# Antibody variants against a Chloroflexota methylmalonyl-CoA epimerase

An arginine on a helix of the target, methylmalonyl-CoA epimerase from Chloroflexota, met two aspartates and two tyrosines of the starting antibody Fv. All structures and binding effects described here were computed, not measured.

Target sequence: MFRRLDHVGIVVHDLEASIQTYCQQLGFTLLSRVSIPEQLVEAAFLDGGNSTIELIAPTDTTSGTARFLANRGEGTHHVCYEVDDIEAALKTLQERGLRLIDETPRRGVHGLVAFVHPKAAHGVMIELLQKDSHAH

Starting Fv: VH: QVQLVQSGAEVKKPGASVKVSCKASGYTFTSAWMHWVRQAPGQGLEWMGRIFPHNGETKYAPRLQDRVTMTRDTSTSTVYMELSSLRSEDTAVYYCARNIQDGSSYWGQGTTVTVSS VL: DVVMTQSPLSLPVTLGQPASISCKSSQSLIDDDKIDYLNWFQQRPGQSPRRLIYEADSRVSGVPDRFSGSGSGTDFTLKISRVEAEDVGVYYCMQSYPEPSTFGQGTRLEIK

Predicted structure:
Amino acid sequence: MFRRLDHVGIVVHDLEASIQTYCQQLGFTLLSRVSIPEQLVEAAFLDGGNSTIELIAPTDTTSGTARFLANRGEGTHHVCYEVDDIEAALKTLQERGLRLIDETPRRGVHGLVAFVHPKAAHGVMIELLQKDSHAH
Amino acid sequence: QVQLVQSGAEVKKPGASVKVSCKASGYTFTSAWMHWVRQAPGQGLEWMGRIFPHNGETKYAPRLQDRVTMTRDTSTSTVYMELSSLRSEDTAVYYCARNIQDGSSYWGQGTTVTVSS
Amino acid sequence: DVVMTQSPLSLPVTLGQPASISCKSSQSLIDDDKIDYLNWFQQRPGQSPRRLIYEADSRVSGVPDRFSGSGSGTDFTLKISRVEAEDVGVYYCMQSYPEPSTFGQGTRLEIK
Repeated sequence: MFRRLDHVGIVVHDLEASIQTYCQQLGFTLLSRVSIPEQLVEAAFLDGGNSTIELIAPTDTTSGTARFLANRGEGTHHVCYEVDDIEAALKTLQERGLRLIDETPRRGVHGLVAFVHPKAAHGVMIELLQKDSHAH
Repeated sequence: QVQLVQSGAEVKKPGASVKVSCKASGYTFTSAWMHWVRQAPGQGLEWMGRIFPHNGETKYAPRLQDRVTMTRDTSTSTVYMELSSLRSEDTAVYYCARNIQDGSSYWGQGTTVTVSS
Repeated sequence: DVVMTQSPLSLPVTLGQPASISCKSSQSLIDDDKIDYLNWFQQRPGQSPRRLIYEADSRVSGVPDRFSGSGSGTDFTLKISRVEAEDVGVYYCMQSYPEPSTFGQGTRLEIK
């Protein structure tokens, strides 16, 4: 079912300060930085070696990222695993009785995505990603 | 360890202002929201607002927004809550409180403000 | 503003018996992240409040397992499976999103 760890999403208050910490102090390489206005966030993608680190900061206090920060503080928001067939994966997880955020896939930037509720995984939000076959 | 230490009790007359301090220690002061909550004698809790010490951003309860001001001093790791045009209904214990990642809460010891003529 | 309504407001309980407190919100607390930002606090006599439950059903570290939270959306419950003498105090629910954060009226738990 799970193919590989695609990325770890980390929510932060201040994207610039976090890039300084991760890149200048810890030594990660910044791959790209993007603004995502429709989600009210800005993000930085770092080279994690065999996976990617995604730093995410809210640009507006009404965003879901701002909600998370207000209630949980900075830290790991989700881990994302690539799957070959997201529809089959979701069906299997539902049959196993796992609590899902998304029972059907939705469109993400790099493919179809769906989220497993953090209560199903001891407080960890798991994102499933089926990559677009033409975007590899 | 995380500690929030508030300033001492205050007695004020109606129409005055009060400014309560909350000194934080044991964590990175600029990394977490600080909230203010009050409790009138024998009554429940009322959220007054919050401040983000990194940039000073505030959000106030609409019922209080015309009378409350929250500020911080990053050099002393201290937040302040000022309430103006005091009324007898403002007699309460005032708490500062910090949210944390693992769901534990840290509250100051409370500051009693008494408004009497 | 979201109105949080608790029931009962006074809860006399026999030691060792279960207790249950209801909290209802005037609007759903779930949004696109499917997380209920609903908290339960305990205030013992003469003390500052402490959080028992966050995100509707997650117990804070160090809180005894006789405390449990449940519910989603608009209806929430705090349960104490066996009330102990140290559980005397006032219990508050609080929503922490959307803002402004609002508390329920409180439920006073007493040993009868």

Residues were numbered sequentially along each chain, making that arginine Arg67. Each variant was built on and compared with the best design so far, called the parent.

## 1. Light-chain Asp33Pro/Tyr97Leu

Asp33Pro/Tyr97Leu was expected to reduce affinity. Asp33 in CDR-L1 had formed a salt bridge with target Arg67, while Tyr97 in CDR-L3 lay against that arginine and hydrogen-bonded to the target Thr61 backbone. Neither new side chain could supply those polar interactions, and no reliable binding pose emerged.

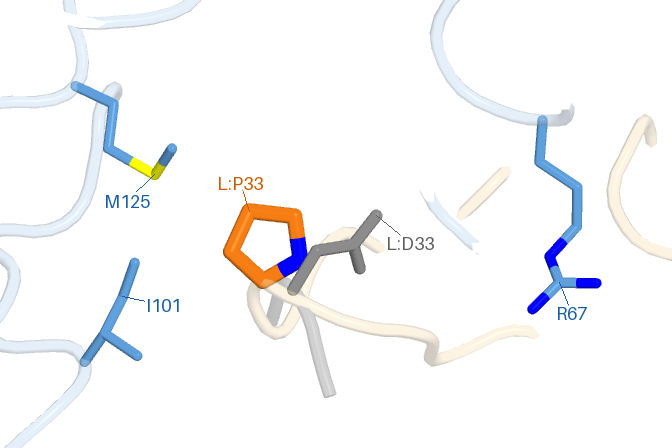
Light-chain Asp33Pro near target Arg67, Ile101 and Met125, with the old side chain gray, the new one orange and target residues blue. Throughout, dashed lines are the polar contacts of just the one model drawn; some don't hold up in repeat predictions, and the text doesn't count them.

## 2. Light-chain Glu55Asp/Asp57Leu

For Glu55Asp/Asp57Leu, lower affinity was expected. These CDR-L2 acids had paired with target Arg72 and Lys119, respectively. The variant could not be placed reliably, but shortening one acid and removing the other plausibly disrupted both salt bridges.

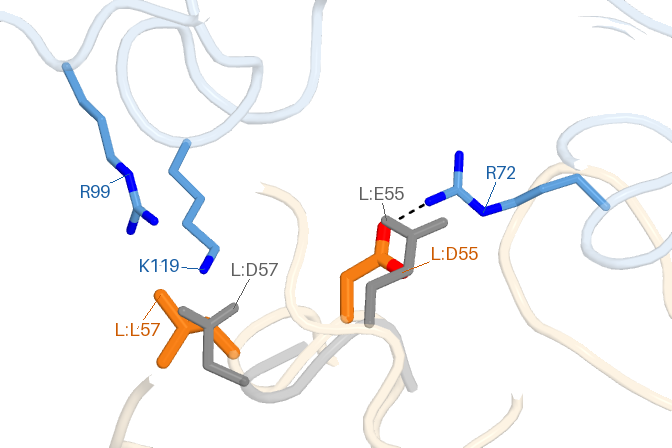
Light-chain Glu55Asp/Asp57Leu near target Arg72, Arg99 and Lys119.

## 3. Heavy-chain Gln101Lys/light-chain Tyr37Phe

Gln101Lys/Tyr37Phe was expected to reduce affinity. Gln101 in CDR-H3 had touched target Arg72 and hydrogen-bonded to the Glu74 backbone; Tyr37 in CDR-L1 had rested on target Arg67 and Asn71. The new pose was uncertain, and either charge repulsion near Arg72 or the missing hydroxyl could have mattered.

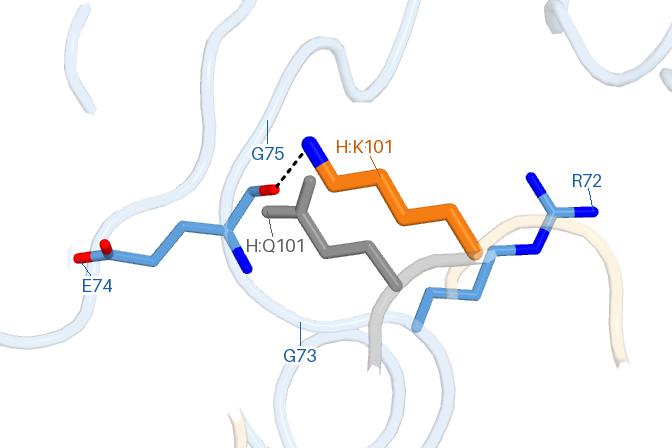
Heavy-chain Gln101Lys near target Arg72, Gly73 and Glu74.

## 4. Light-chain Asp57Gln/Tyr97Leu

With Asp57Gln/Tyr97Leu, expected affinity fell. The mutations removed the charge that paired with target Lys119 and the aromatic ring lying against target Arg67. No dependable pose was obtained, and the two effects could not be separated.

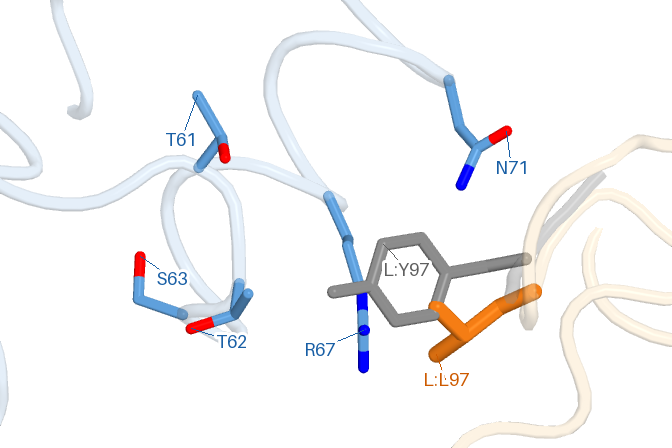
Light-chain Tyr97Leu near target Thr61, Arg67 and Asn71.

## 5. Heavy-chain Ile100Val/light-chain Lys34Phe

Ile100Val/Lys34Phe was expected to lower affinity. Ile100 in CDR-H3 had only grazed the target, whereas Lys34 in CDR-L1 lay against target Ile101 and hydrogen-bonded through its backbone to His117. That made Lys34Phe the likelier cause, although the new complex was poorly defined.

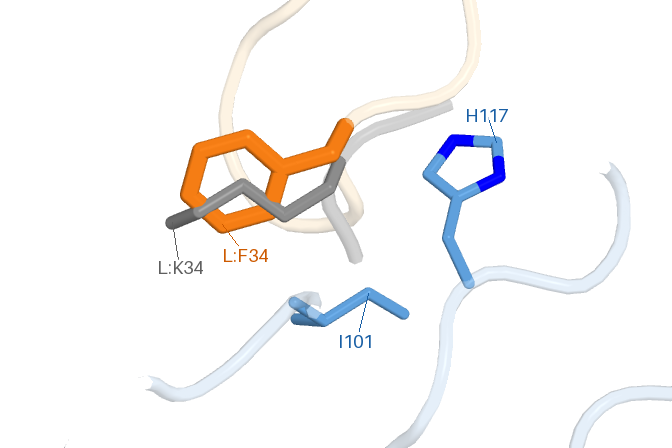
Light-chain Lys34Phe near target Ile101 and His117.

## 6. Light-chain Glu55Asp/Tyr97Glu

Glu55Asp/Tyr97Glu brought an expected reduction in affinity. The shorter aspartate may have reached target Arg72 less easily, and glutamate, though opposite in charge to target Arg67, lacked tyrosine's flat packing surface. The pose was too uncertain to check either idea.

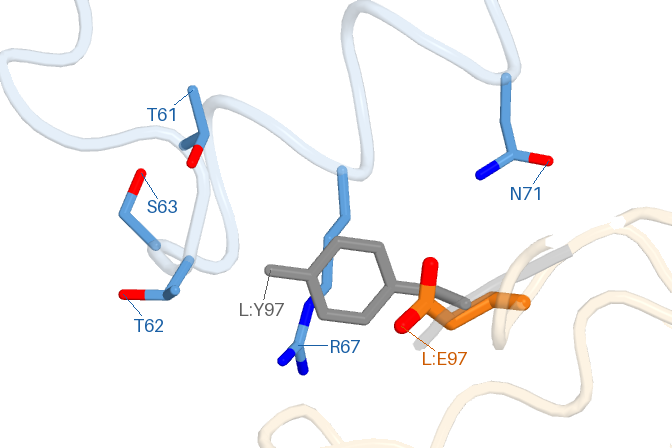
Light-chain Tyr97Glu near target Thr61, Arg67 and Asn71.

## 7. Heavy-chain Ser31His/His54Tyr

Ser31His/His54Tyr was expected to reduce affinity. Neither original residue, in CDR-H1 and CDR-H2 respectively, had touched the target consistently, and the variant had no reliable pose. The contacts did not explain this result.

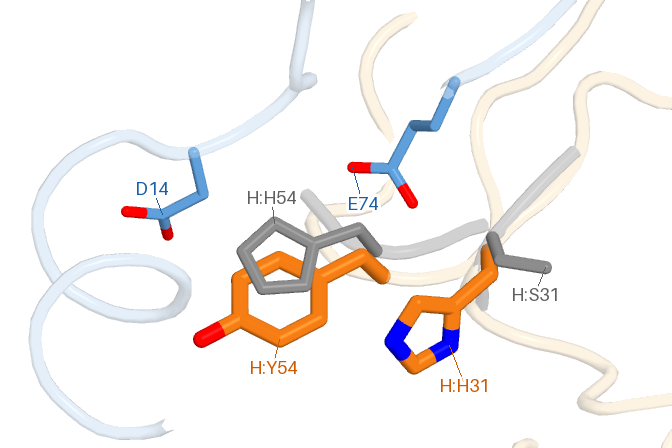
Heavy-chain Ser31His/His54Tyr, overlaid on the parent's pose, near target Asp14 and Glu74.

## 8. Heavy-chain Ala32His/light-chain Ser101Trp

Ala32His/Ser101Trp was expected to enhance affinity greatly, and this variant became the parent. Ser101 in CDR-L3 had made no consistent contact, but tryptophan's broad ring covered Ala70 and Asn71 on the target helix. It probably contributed more than His32 in CDR-H1, which gained no stable contact, although neither was tested alone. Elsewhere, heavy-chain Gln101 gained hydrogen bonds to target Arg72 and Gly73, while light-chain Asp33 lost its salt bridge.

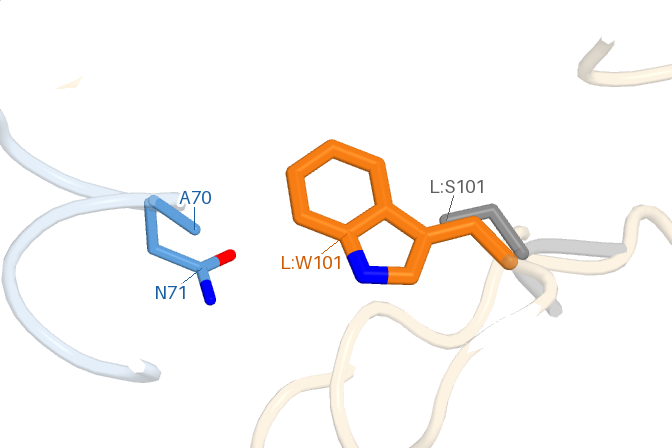
Light-chain Ser101Trp near target Ala70 and Asn71.

## 9. Heavy-chain Ile100Tyr/light-chain Asp32Glu

For Ile100Tyr/Asp32Glu, enhanced affinity was expected, and both mutations were carried forward. Asp32 in CDR-L1 had only brushed target Ile101; glutamate, one methylene longer, formed a salt bridge with target Arg67. Tyr100 remained as peripheral as isoleucine. Light-chain Asp57 also exchanged a backbone hydrogen bond to target Lys119 for a salt bridge, so better charge pairing was a plausible explanation.

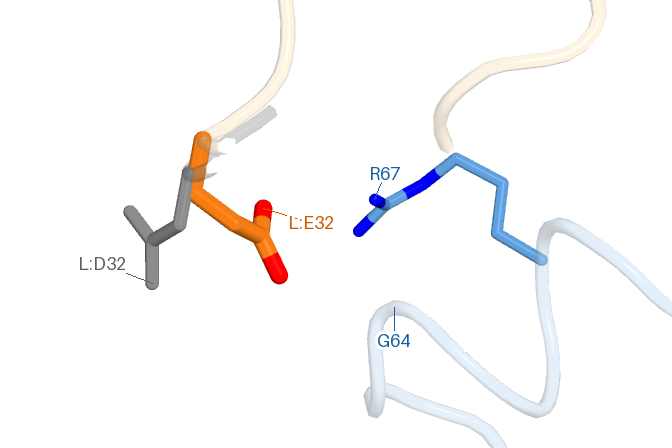
Light-chain Asp32Glu near target Gly64 and Arg67.

## 10. Light-chain Lys34Asp/Ile35Tyr

Lys34Asp/Ile35Tyr was expected to reduce affinity. Tyr35 packed against target Phe68, Pro118 and Met125, where isoleucine had made little contact. Asp34 kept the backbone hydrogen bond to target His117 but lost lysine's packing and hydrogen bond with target Ile101, a loss that may have outweighed the added surface.

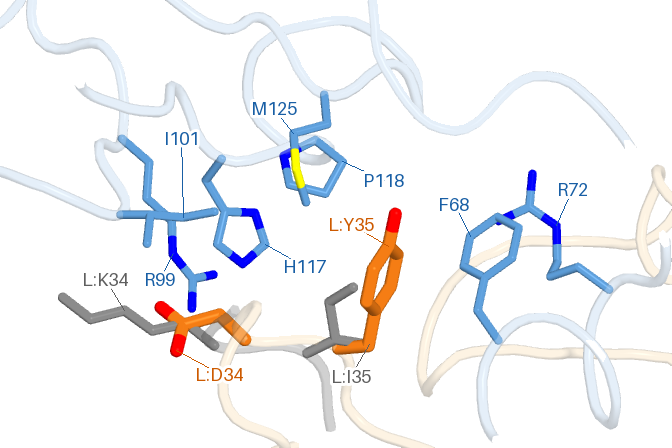
Light-chain Lys34Asp/Ile35Tyr near target Phe68, Ile101, His117, Pro118 and Met125.

## 11. Light-chain Glu32Trp/Glu55Lys

With Glu32Trp/Glu55Lys, expected affinity fell sharply. The glutamates had formed salt bridges with target Arg67 and Arg72, respectively. Removing both acids and placing a positive charge near Arg72 probably spoiled the electrostatic match; no trustworthy pose remained.

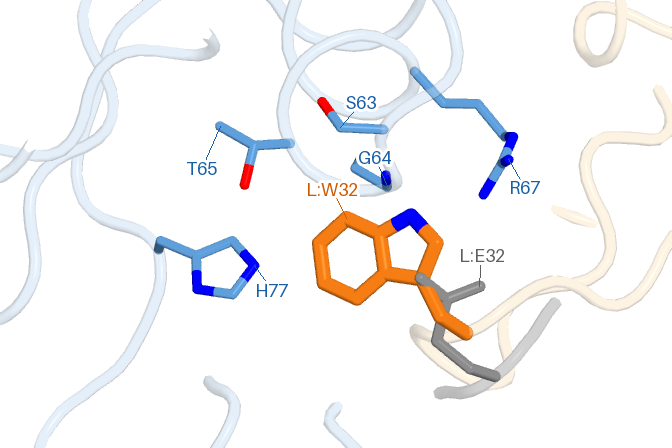
Light-chain Glu32Trp, overlaid on the parent's pose, near target Gly64, Arg67 and His77.

## 12. Heavy-chain Ser31Arg/light-chain Ser96His

Ser31Arg/Ser96His was expected to reduce affinity greatly. Ser96 in CDR-L3 had hydrogen-bonded to target Asn71 through both backbone and side chain, while Ser31 scarcely reached target Glu74. Histidine may have been too bulky, but the pose was unreliable and arginine could also have contributed.

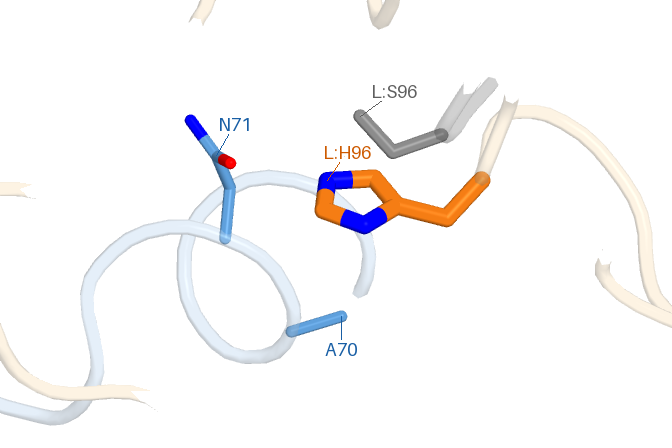
Light-chain Ser96His near target Ala70 and Asn71.

## 13. Light-chain Asp31Leu/Tyr97Ser

For Asp31Leu/Tyr97Ser, reduced affinity was expected. Both new residues touched target Arg67, and serine hydrogen-bonded to it. However, the arginine lost its salt bridges with both Asp31 and Glu32 of CDR-L1, suggesting that neutral contacts could not replace charge pairing.

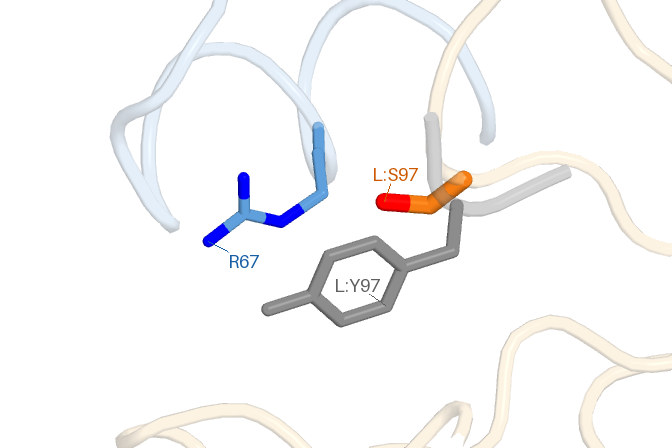
Light-chain Tyr97Ser near target Arg67.

## 14. Light-chain Asp33Gly/Tyr37Asn

Asp33Gly/Tyr37Asn carried a large expected loss of affinity. In the parent, Asp33 lay against target Ile101 and Met125, and Tyr37 against target Arg67 and Asn71. The smaller residues probably gave up that packing, although their placement could not be established.

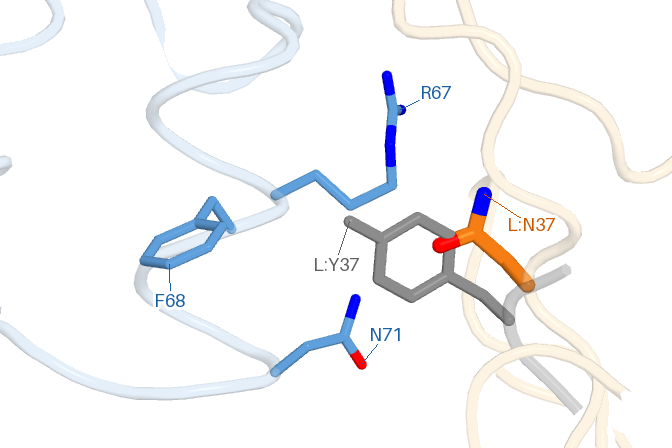
Light-chain Tyr37Asn near target Arg67, Phe68 and Asn71.

## 15. Heavy-chain Tyr100Gly/light-chain Tyr37Trp

Tyr100Gly/Tyr37Trp was expected to enhance affinity, and the variant replaced the parent. Trp37 retained contact with target Arg67 and Asn71 and extended it to Phe68 and Arg72. Gly100 stayed marginal, while neighboring heavy-chain Asn99 gained a hydrogen bond to the target Ala70 backbone. The larger ring plausibly covered the helix better, perhaps with glycine making room, but their contributions were not isolated.

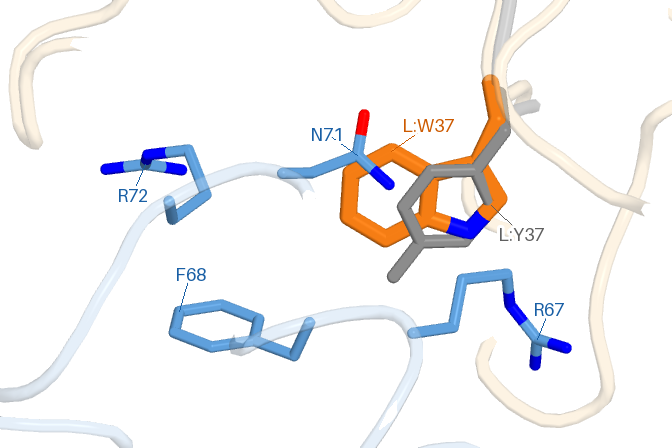
Light-chain Tyr37Trp near target Arg67, Phe68, Asn71 and Arg72.

## 16. Heavy-chain Phe52Val/Asn99Ser

Phe52Val/Asn99Ser was expected to leave affinity about unchanged, and the parent was retained. Val52 in CDR-H2 largely withdrew from target His13, and position 99 in CDR-H3 shifted its hydrogen bond from the target backbone at Ala70 to Asn71. New contacts, including a hydrogen bond from heavy-chain Trp33 to target His13, may have compensated.

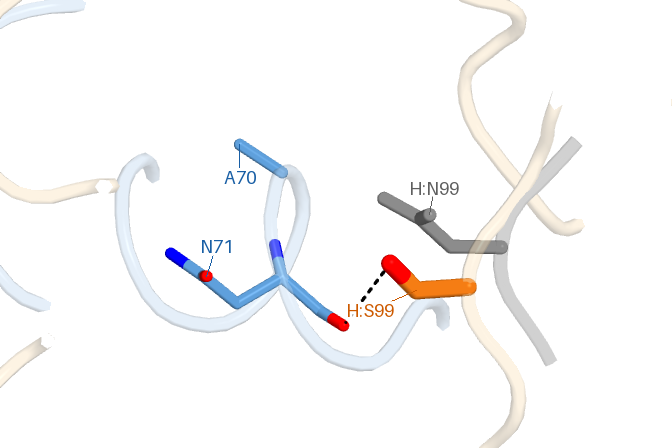
Heavy-chain Asn99Ser near target Ala70 and Asn71.

## 17. Heavy-chain Asn99Arg/light-chain Lys34Thr

Asn99Arg/Lys34Thr was expected to reduce affinity greatly. The new arginine packed against target Asn71 and Arg72 and hydrogen-bonded to their backbones, but light-chain Trp101 lost contact with Asn71, and heavy-chain Gln101 lost its bond to Arg72. Thr34 gained a hydrogen bond to target His117 but lost the one to Ile101. The new contacts may have displaced more valuable ones.

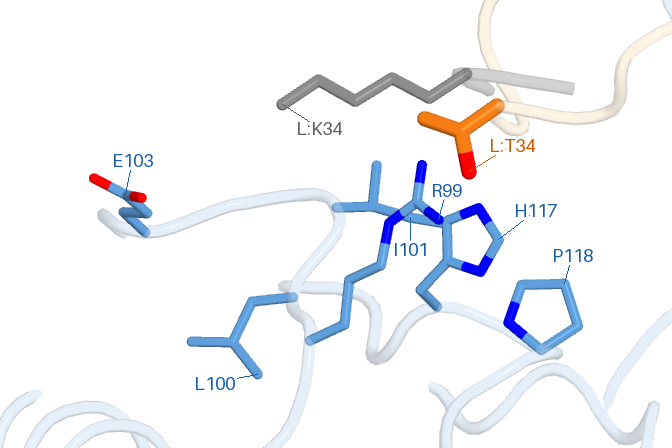
Light-chain Lys34Thr near target Ile101, His117 and Pro118.

## The best design and what the predictions favored

Variant 15 was best overall, with far higher expected affinity than the start. Relative to that start, it carried heavy-chain Ala32His/Ile100Gly and light-chain Asp32Glu/Tyr37Trp/Ser101Trp.

Final Fv: VH: QVQLVQSGAEVKKPGASVKVSCKASGYTFTSHWMHWVRQAPGQGLEWMGRIFPHNGETKYAPRLQDRVTMTRDTSTSTVYMELSSLRSEDTAVYYCARNGQDGSSYWGQGTTVTVSS VL: DVVMTQSPLSLPVTLGQPASISCKSSQSLIDEDKIDWLNWFQQRPGQSPRRLIYEADSRVSGVPDRFSGSGSGTDFTLKISRVEAEDVGVYYCMQSYPEPWTFGQGTRLEIK

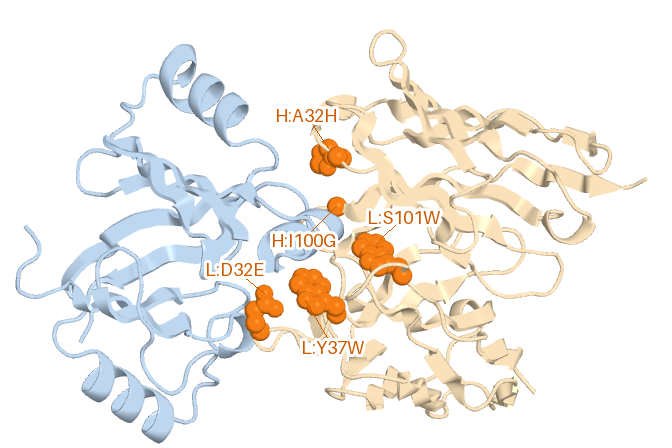
The final complex, with the target pale blue, the binder pale orange and side chains that differ from the start as orange spheres.

The predictions favored an interface carried mainly by the light chain, with acids facing the target's basic residues: light-chain Asp31 and Glu32 at Arg67, Glu55 at Arg72, and Asp57 at Lys119. They also favored broad aromatics against the target helix, namely light-chain Trp37, Tyr97 and Trp101. Small, polar light-chain Ser96 suited target Asn71, and the long light-chain Lys34 suited the target's Ile101 loop.

On the heavy chain, Trp33 and Phe52 covered target His13, while Asn99 and Gln101 hydrogen-bonded to the helix. Valine at 52 and serine at 99 were tolerated together, and position 100 needed no side chain. Although mutations were only assessed in pairs, the predictions argued against removing the salt-bridging acids, shrinking the light-chain aromatics, enlarging Ser96, replacing Lys34 or adding positive charge near target Arg72.